The target, a PqqD family protein from an unclassified Rathayibacter: MTTVDPGALDHAVWARSDQLAFVEDDTEAVLLDLLSPFPVPLVLKGTAHAIWRRLEHPSTTVEILAGLADEYGVPREVLEEDVLSFLLQLSTADVVHRLPSR

The starting design, a 79-residue minibinder: SINYFREPRGYKGDAEDDTEEAREEVEELLKELEKKVESMEKEKDYPRYKRYYRNLREAFDEEYLSYTILIEMIRQVLA

Modelled complex:
């Protein structure tokens, strides 16, 4: 197995914000940031929902990609750019946090 | 491609489940949360729960979320 994204983020640990309320079913999650000054809901569907489910516990980028690749039956290289872009978008929106390195 | 979006207004989930009974339940749950927050005035978590109440109240008042979804979210905070 080779590292496709230069390896800089493979071991980054991602975690859900603990200041969310959410409701989900098999197809989507609806999230509300309970501390935001603008409490507008975020709806995650499809692959976004699958990524969010992989964050039930703090997880590394490699772990998230491996789980999604297995779930969708595709090589991780197919998913890497989209998954990383999405995690960064969620981090910008304060829905997930990248935990400090140790 | 990855699908997500932020619902700025009008998200209802299933609006057909937004009955007057559900609306009344949201009001009752929000009153219960307000009482819980008031009882916490001297606790370290008070500012956080005060914000929780304010944000859930705003989502209700501004119709950001359906009543069914609000019921579930408020119950999560009360649990």
């Amino acid at each position: 197995m080779t590292t496709v994204d230069p390896g800089a983020l493979d071991h980054a640990v991602w975690a859900r914000s603990d200041q969310l309320a959410f409701v989900e079913d098999d197809t989507e999650a609806v999230l509300l940031d309970l501390l935001s000054p603008f409490p507008v809901p975020l709806v995650l569907k499809g692959t976004a929902h699958a990524i969010w489910r992989r964050l039930e516990h703090p997880s590394t980028t490699v772990e998230i990609l491996a789980g999604l690749a297995d779930e969708y039956g595709v090589p991780r290289e197919v998913l890497e750019e989209d998954v990383l872009s999405f995690l960064l978008q969620l981090s910008t929106a304060d829905v997930v946090h990248r935990l400090p390195s140790r | 491609s990855i699908n997500y979006f932020r619902e700025p207004r009008g998200y209802k989930g299933d609006a057909e489940d937004d009955t007057e009974e559900a609306r009344e339940e949201v009001e009752e749950l929000l009153k219960e949360l307000e009482k819980k927050v008031e009882s916490m005035e001297k606790e370290k978590d008070y500012p956080r729960y005060k914000r929780y109440y304010r944000n859930l109240r705003e989502a209700f008042d501004e119709e950001y979320l359906s009543y069914t979804i609000l019921i579930e979210m408020i119950r999560q905070v009360l649990a």

The binder's opening loop runs along target Pro41 to Lys45, placing its Ile2 and Tyr4 against target Phe86. Binder helices 2 and 3 cover a second hydrophobic patch, around target Val23, Leu32 and Leu34.

Every structure and effect here is predicted, and nothing comes from measurement. Each step makes substitutions in the template, the best binder so far.

## Step 1: Y4F/L56I

Binder Tyr4 hydrogen-bonds to target Gln89, and binder Leu56 rests on target Leu34. Is binding preserved, improved, or reduced following Y4F/L56I?

Preserved, in the prediction, and the template stays. Phe4 loses the bond but reaches target Leu90, while Ile56 keeps its partner. Similar hydrophobic shapes seem to suffice.

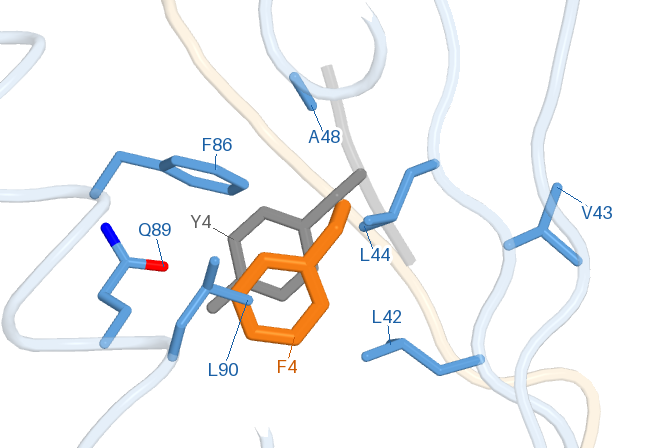
Y4F, with the old side chain gray, the new one orange, and target residues including Phe86 and Gln89 blue. The close-ups each come from a single predicted structure, whose polar contacts are dashed; the text counts only contacts that most of the models share.

## Step 2: Y4W/E7V

Binder Tyr4 lies against target Leu42, Leu44 and Phe86, while binder Glu7 pairs backbones with target Pro41. Is the effect of Y4W/E7V on affinity positive, negative, or null?

Negative, as computed. Trp4 keeps those neighbours, but Val7 trades the backbone bond for contact with target Val43, which may loosen the loop.

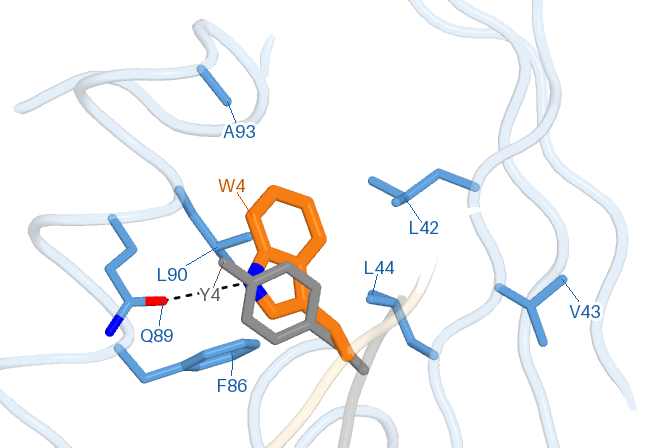
Y4W beside target Leu42, Leu44 and Phe86.

## Step 3: I2Y/R51Y

Binder Ile2 nestles among target Thr47, Ala48, Asp82 and Phe86, and binder Arg51 hydrogen-bonds to target Leu35's backbone. Would you expect I2Y/R51Y to help engagement?

No, it should hinder it. Tyr2 leaves the pocket, Tyr51 touches target Leu35 without bonding, and binder Tyr4 loses its hydrogen bond. Either substitution could be responsible.

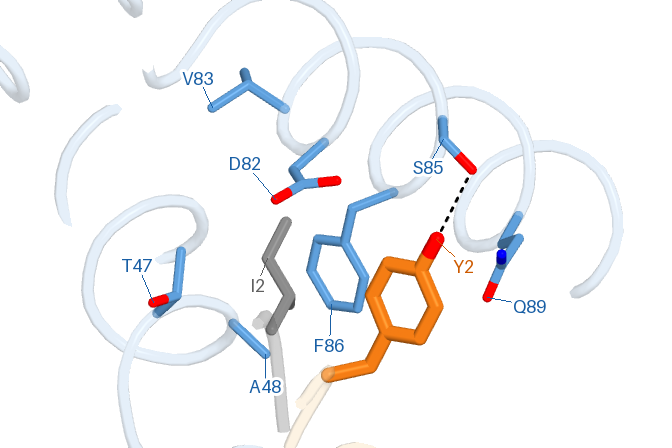
I2Y with target Thr47, Asp82 and Phe86.

## Step 4: S1G/L56N

Binder Ser1 grazes target Thr47 and Asp82, while binder Leu56 covers target Leu34. True or false: S1G/L56N strengthens binding?

False; predicted binding gets much weaker, and no reliable complex emerges. A polar amide facing leucine is the likelier cause.

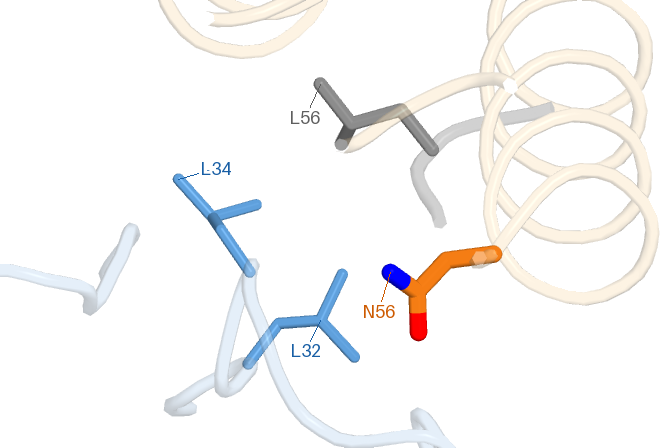
L56N, laid onto the template's pose, near target Leu32 and Leu34.

## Step 5: I2F/R51Q

Binder Ile2 occupies the pocket by target Phe86, and binder Arg51 bonds to target Leu35. Does I2F/R51Q preserve, improve, or reduce binding?

Modelled binding is preserved, leaving the template unchanged. Phe2 meets target Thr47, Ile51 and Asp82. Gln51 keeps the contact without the hydrogen bond, so that bond appears dispensable.

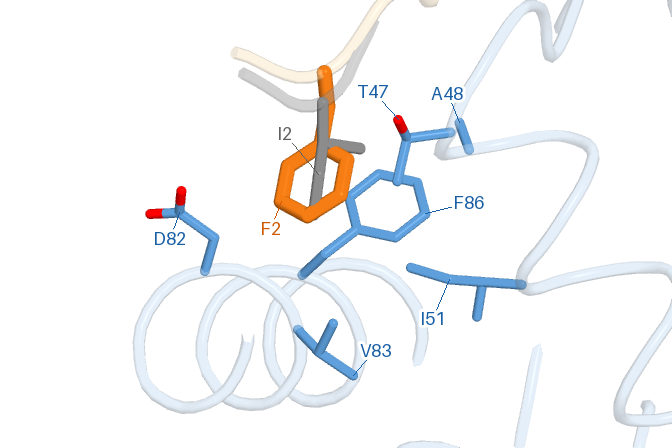
I2F among target Thr47, Ile51 and Asp82.

## Step 6: R51F/Q76L

Binder Arg51 and Gln76 hydrogen-bond to the target backbone at Leu35 and Phe22, respectively. Is the effect of R51F/Q76L positive, negative, or null?

Strongly negative in the prediction, with the binder's placement uncertain. Neither new side chain can hydrogen-bond, and given step 5, the loss at position 76 may matter more.

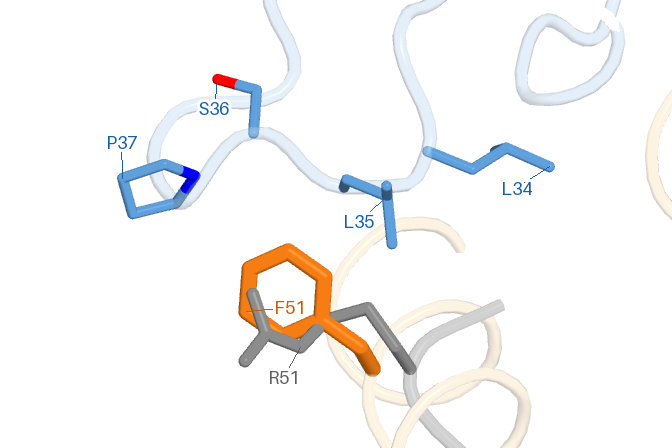
R51F near target Leu34 and Leu35.

## Step 7: S1H/R51L

Binder Ser1 skims target Thr47 and Asp82, and binder Arg51 leans on target Leu35. Should S1H/R51L help the binder engage?

No, it is expected to hinder. His1 stays peripheral, Leu51 offers packing alone, and binder Asn55 loses its bond to target Asp33. Position 51 may prefer a polar tip.

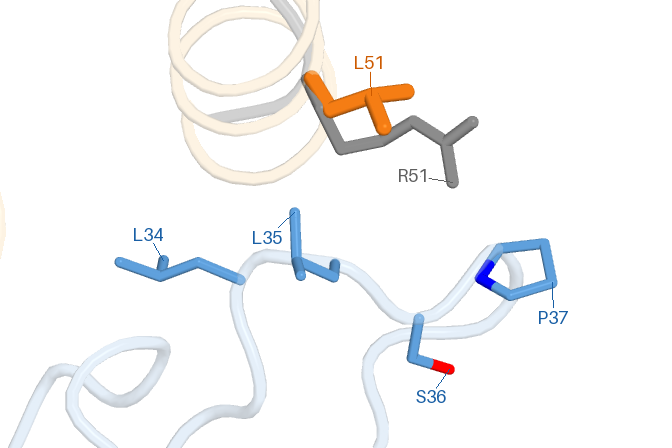
R51L beside target Leu35 and Ser36.

## Step 8: E7V/E58D

Binder Glu7 bonds to target Pro41, and binder Glu58 touches target Pro39. True or false: E7V/E58D strengthens binding?

False; computed binding weakens. Val7 keeps the bond and adds packing, but the shorter Asp58 makes no lasting contact, and binder Tyr11 slips off target Val30 and Val43. Branched valine may disturb the loop.

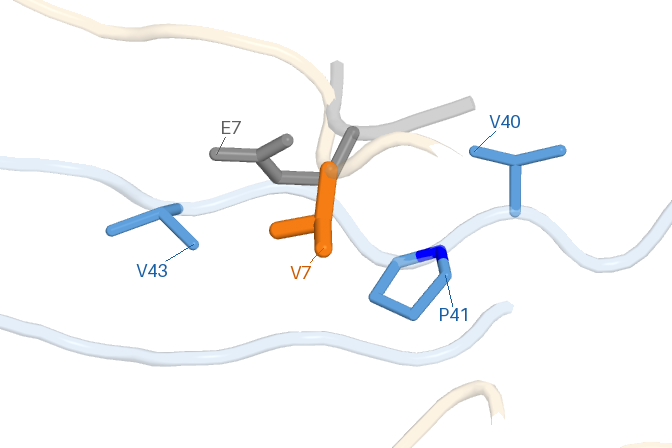
E7V with target Pro41 and Val43.

## Step 9: F5Y/R51K

Binder Phe5 lies across target Val43 and Lys45, and binder Arg51 meets target Leu35. Is binding preserved, improved, or reduced following F5Y/R51K?

Preserved, as modelled, so the template stands. Both residues keep their packing partners, although Lys51 drops the hydrogen bond. These conservative changes appear tolerated.

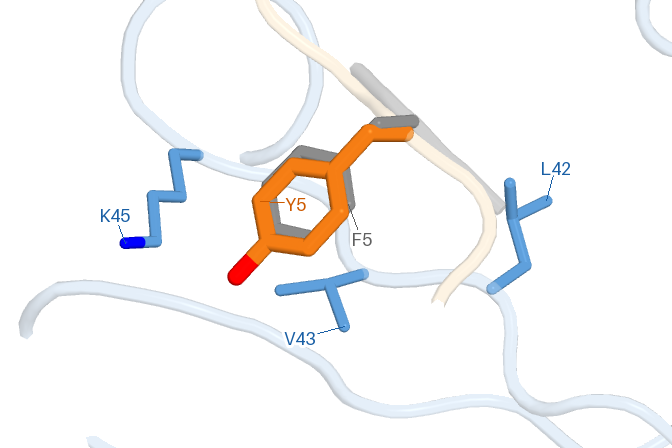
F5Y beside target Val43 and Lys45.

## Step 10: F5Y/N55K

Binder Phe5 pairs backbones with target Val43, while binder Asn55 bonds to the backbone of target Asp33, Leu34 and Ser36. Is the effect of F5Y/N55K positive, negative, or null?

Predicted to be negative. Tyr5 keeps its contacts, Lys55 bonds to target Ser36 and Phe38, and binder Tyr64 leaves target Pro41. The long, charged lysine may fit this loop poorly.

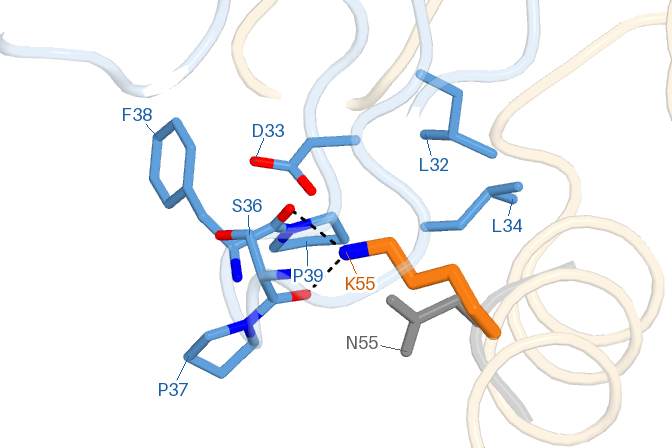
N55K with target Leu34, Ser36 and Phe38.

## Step 11: R48K/L65H

Binder Arg48 brushes target Gln19 and Leu35, while binder Leu65 sits against target Leu32 and Pro41. Would you expect R48K/L65H to help?

No, it should hinder engagement severely, and no dependable arrangement is found. Polar histidine probably suits these hydrophobic neighbours badly.

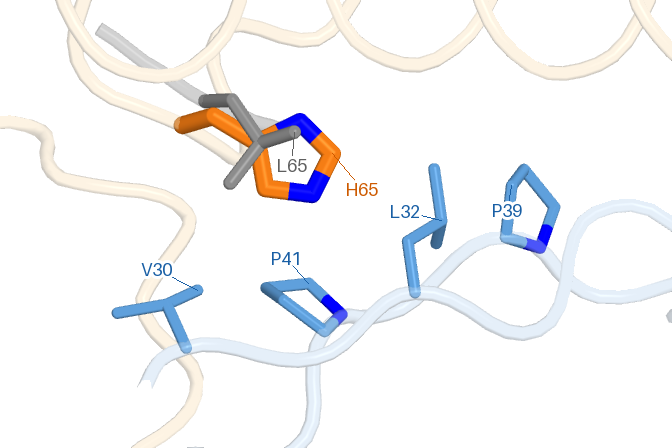
L65H near target Leu32 and Pro41.

## Step 12: Y4F/L56R

Binder Tyr4 bonds to target Gln89, and binder Leu56 contacts target Leu34. True or false: Y4F/L56R strengthens binding?

False; modelled binding falls sharply, without a credible complex. Step 1 also contains Y4F, so the difference points to Arg56, presumably because it puts charge on a hydrophobic surface.

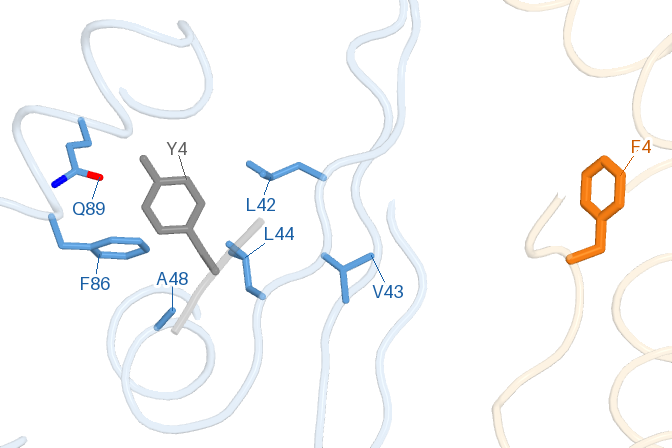
Y4F, laid onto the template's pose, near target Phe86 and Gln89.

## Step 13: F5V/L56R

Binder Phe5 covers target Val43 and Lys45, and binder Leu56 adjoins target Leu34. Does F5V/L56R preserve, improve, or reduce binding?

Predicted binding is greatly reduced, with the docking unresolved. Arg56 is again the suspect, obscuring any cost of removing the ring.

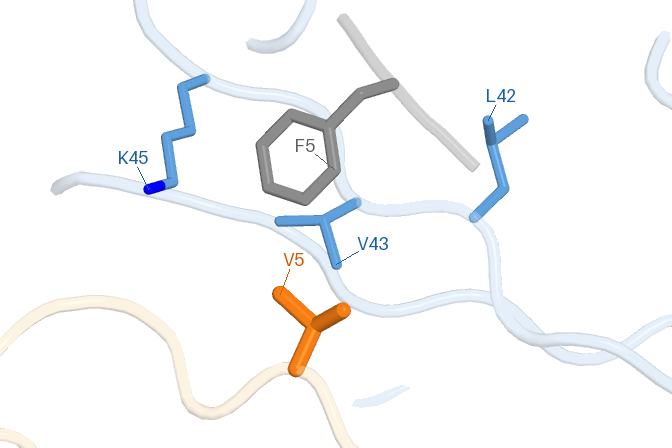
F5V, laid onto the template's pose, near target Val43 and Lys45.

## Step 14: R51Y/V77W

Binder Arg51 bonds to target Leu35, while binder Val77 hardly reaches target Leu34. Is the effect of R51Y/V77W positive, negative, or null?

Negative, by computation. Trp77 now presses on target Leu34, and Tyr51 keeps only packing. Every variant with a ring or leucine at 51 has fared worse, though always alongside another substitution.

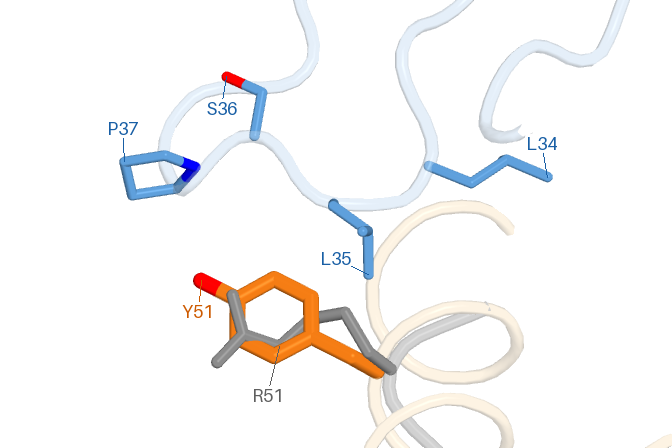
R51Y beside target Leu34 and Leu35.

## Step 15: R48K/Y64M

Binder Arg48 lightly touches target Gln19 and Leu35, and binder Tyr64 spans target Pro39 and Pro41. Should R48K/Y64M help engagement?

Yes, it is predicted to help, and this becomes the template. Lys48 remains marginal and Met64 contacts only target Pro41, so the contacts do not explain the gain.

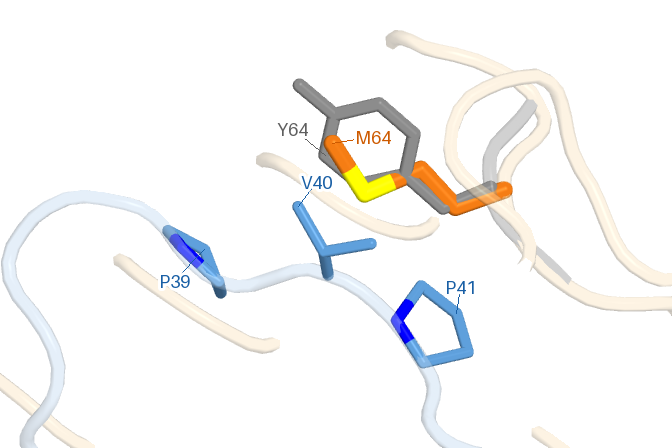
Y64M with target Pro39 and Pro41.

## Step 16: A59E/Q76H

Binder Ala59 just reaches target Leu32, and binder Gln76 bonds to target Phe22's backbone. True or false: A59E/Q76H strengthens binding?

False; computed binding is far weaker, with no trustworthy placement. Glutamate may bury a charge, or histidine may miss the backbone bond.

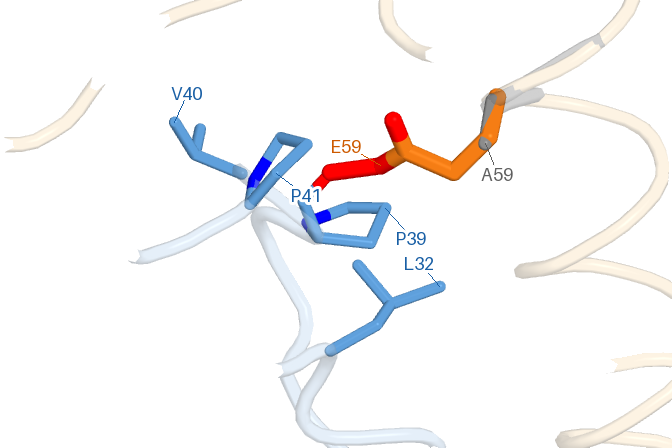
A59E near target Leu32 and Pro39.

## Step 17: E7A/D14N

Binder Glu7 holds target Pro41 through its backbone, while binder Asp14 has no stable partner on the target. Is binding preserved, improved, or reduced following E7A/D14N?

Improved, in the prediction, and both substitutions join the template. Ala7 keeps the bond and adds packing there, while Asn14 hydrogen-bonds to target Asp25 and Thr27. Removing negative charge near this acidic stretch plausibly helps.

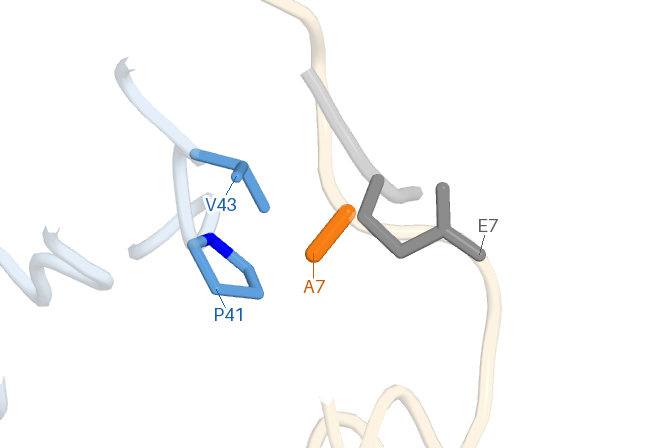
E7A beside target Pro41 and Val43.

## Step 18: R6K/N55H

Binder Arg6 now rests on target Val40, and binder Asn55 bonds along the target backbone around Leu34. Is the effect of R6K/N55H positive, negative, or null?

Positive, as modelled, giving a new template. Lys6 keeps its contact, and His55 bonds to target Ser36 while lying against target Leu34 and Pro39. Some hydrogen bonds disappear, but binder Ile2 and Tyr4 gain hydrophobic neighbours, so better packing may compensate.

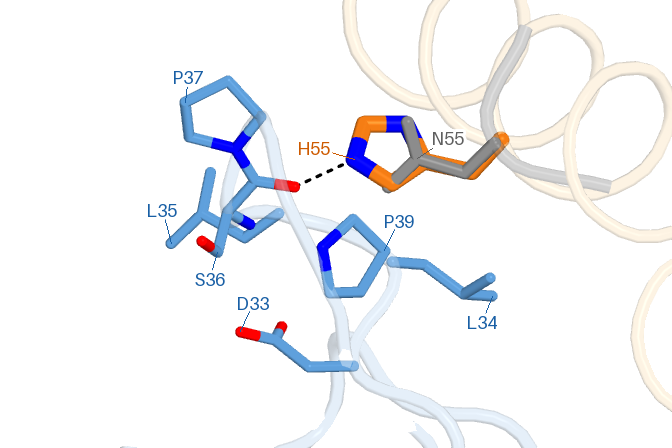
N55H among target Leu34, Ser36 and Pro39.

## Step 19: I2F/Y52R

Binder Ile2 fills a pocket now including target Ile51 and Val83. Binder Tyr52 touches target Gln19 and Leu34 and bonds to target Asp18's backbone. Would you expect I2F/Y52R to help?

No, it should greatly hinder engagement, and no convincing complex forms. Losing the Tyr52 ring seems the likelier cause, since I2F is tolerated in step 5, albeit on an earlier template.

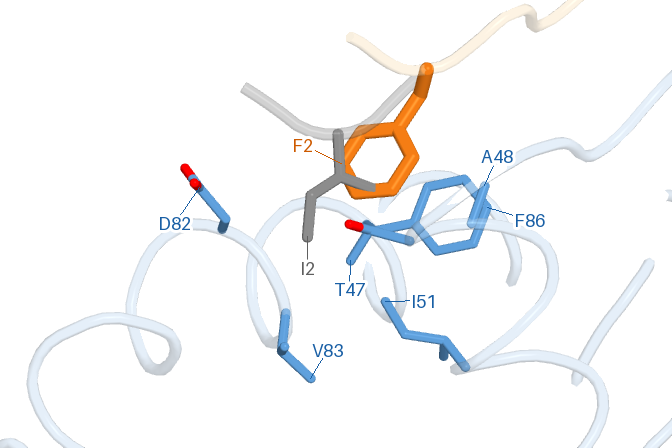
I2F with target Ile51, Val83 and Phe86.

## What this target wants

The best design comes from step 18, carries R6K/E7A/D14N/R48K/N55H/Y64M, and is predicted to bind far better than the start: SINYFKAPRGYKGNAEDDTEEAREEVEELLKELEKKVESMEKEKDYPKYKRYYRHLREAFDEEMLSYTILIEMIRQVLA

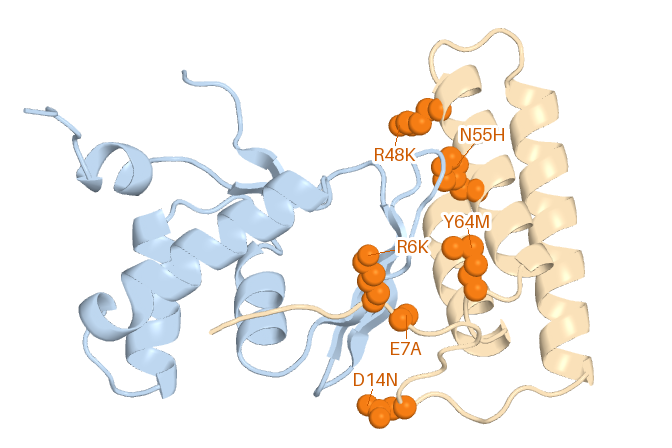
The final complex, with the target pale blue, the binder pale orange, and changed side chains as orange spheres.

The predictions favor a binder loop that pairs backbones with target Pro41 and Val43, anchored by a hydrophobic residue at binder position 2 and tyrosine or phenylalanine at 4 and 5. Binder Tyr52, Leu56, Leu65 and Met73 supply further hydrophobic packing, and binder Gln76 bonds to the target backbone.

They also favor a long polar residue at binder position 51, together with small Ala7, neutral Asn14, the His55 ring and flexible Met64, although each gain comes from a pair of substitutions. They argue against polar or charged replacements at 56 and 65 and, more tentatively, against tyrosine at 2, valine at 7, charge at 52, 55 or 59, and replacing Gln76.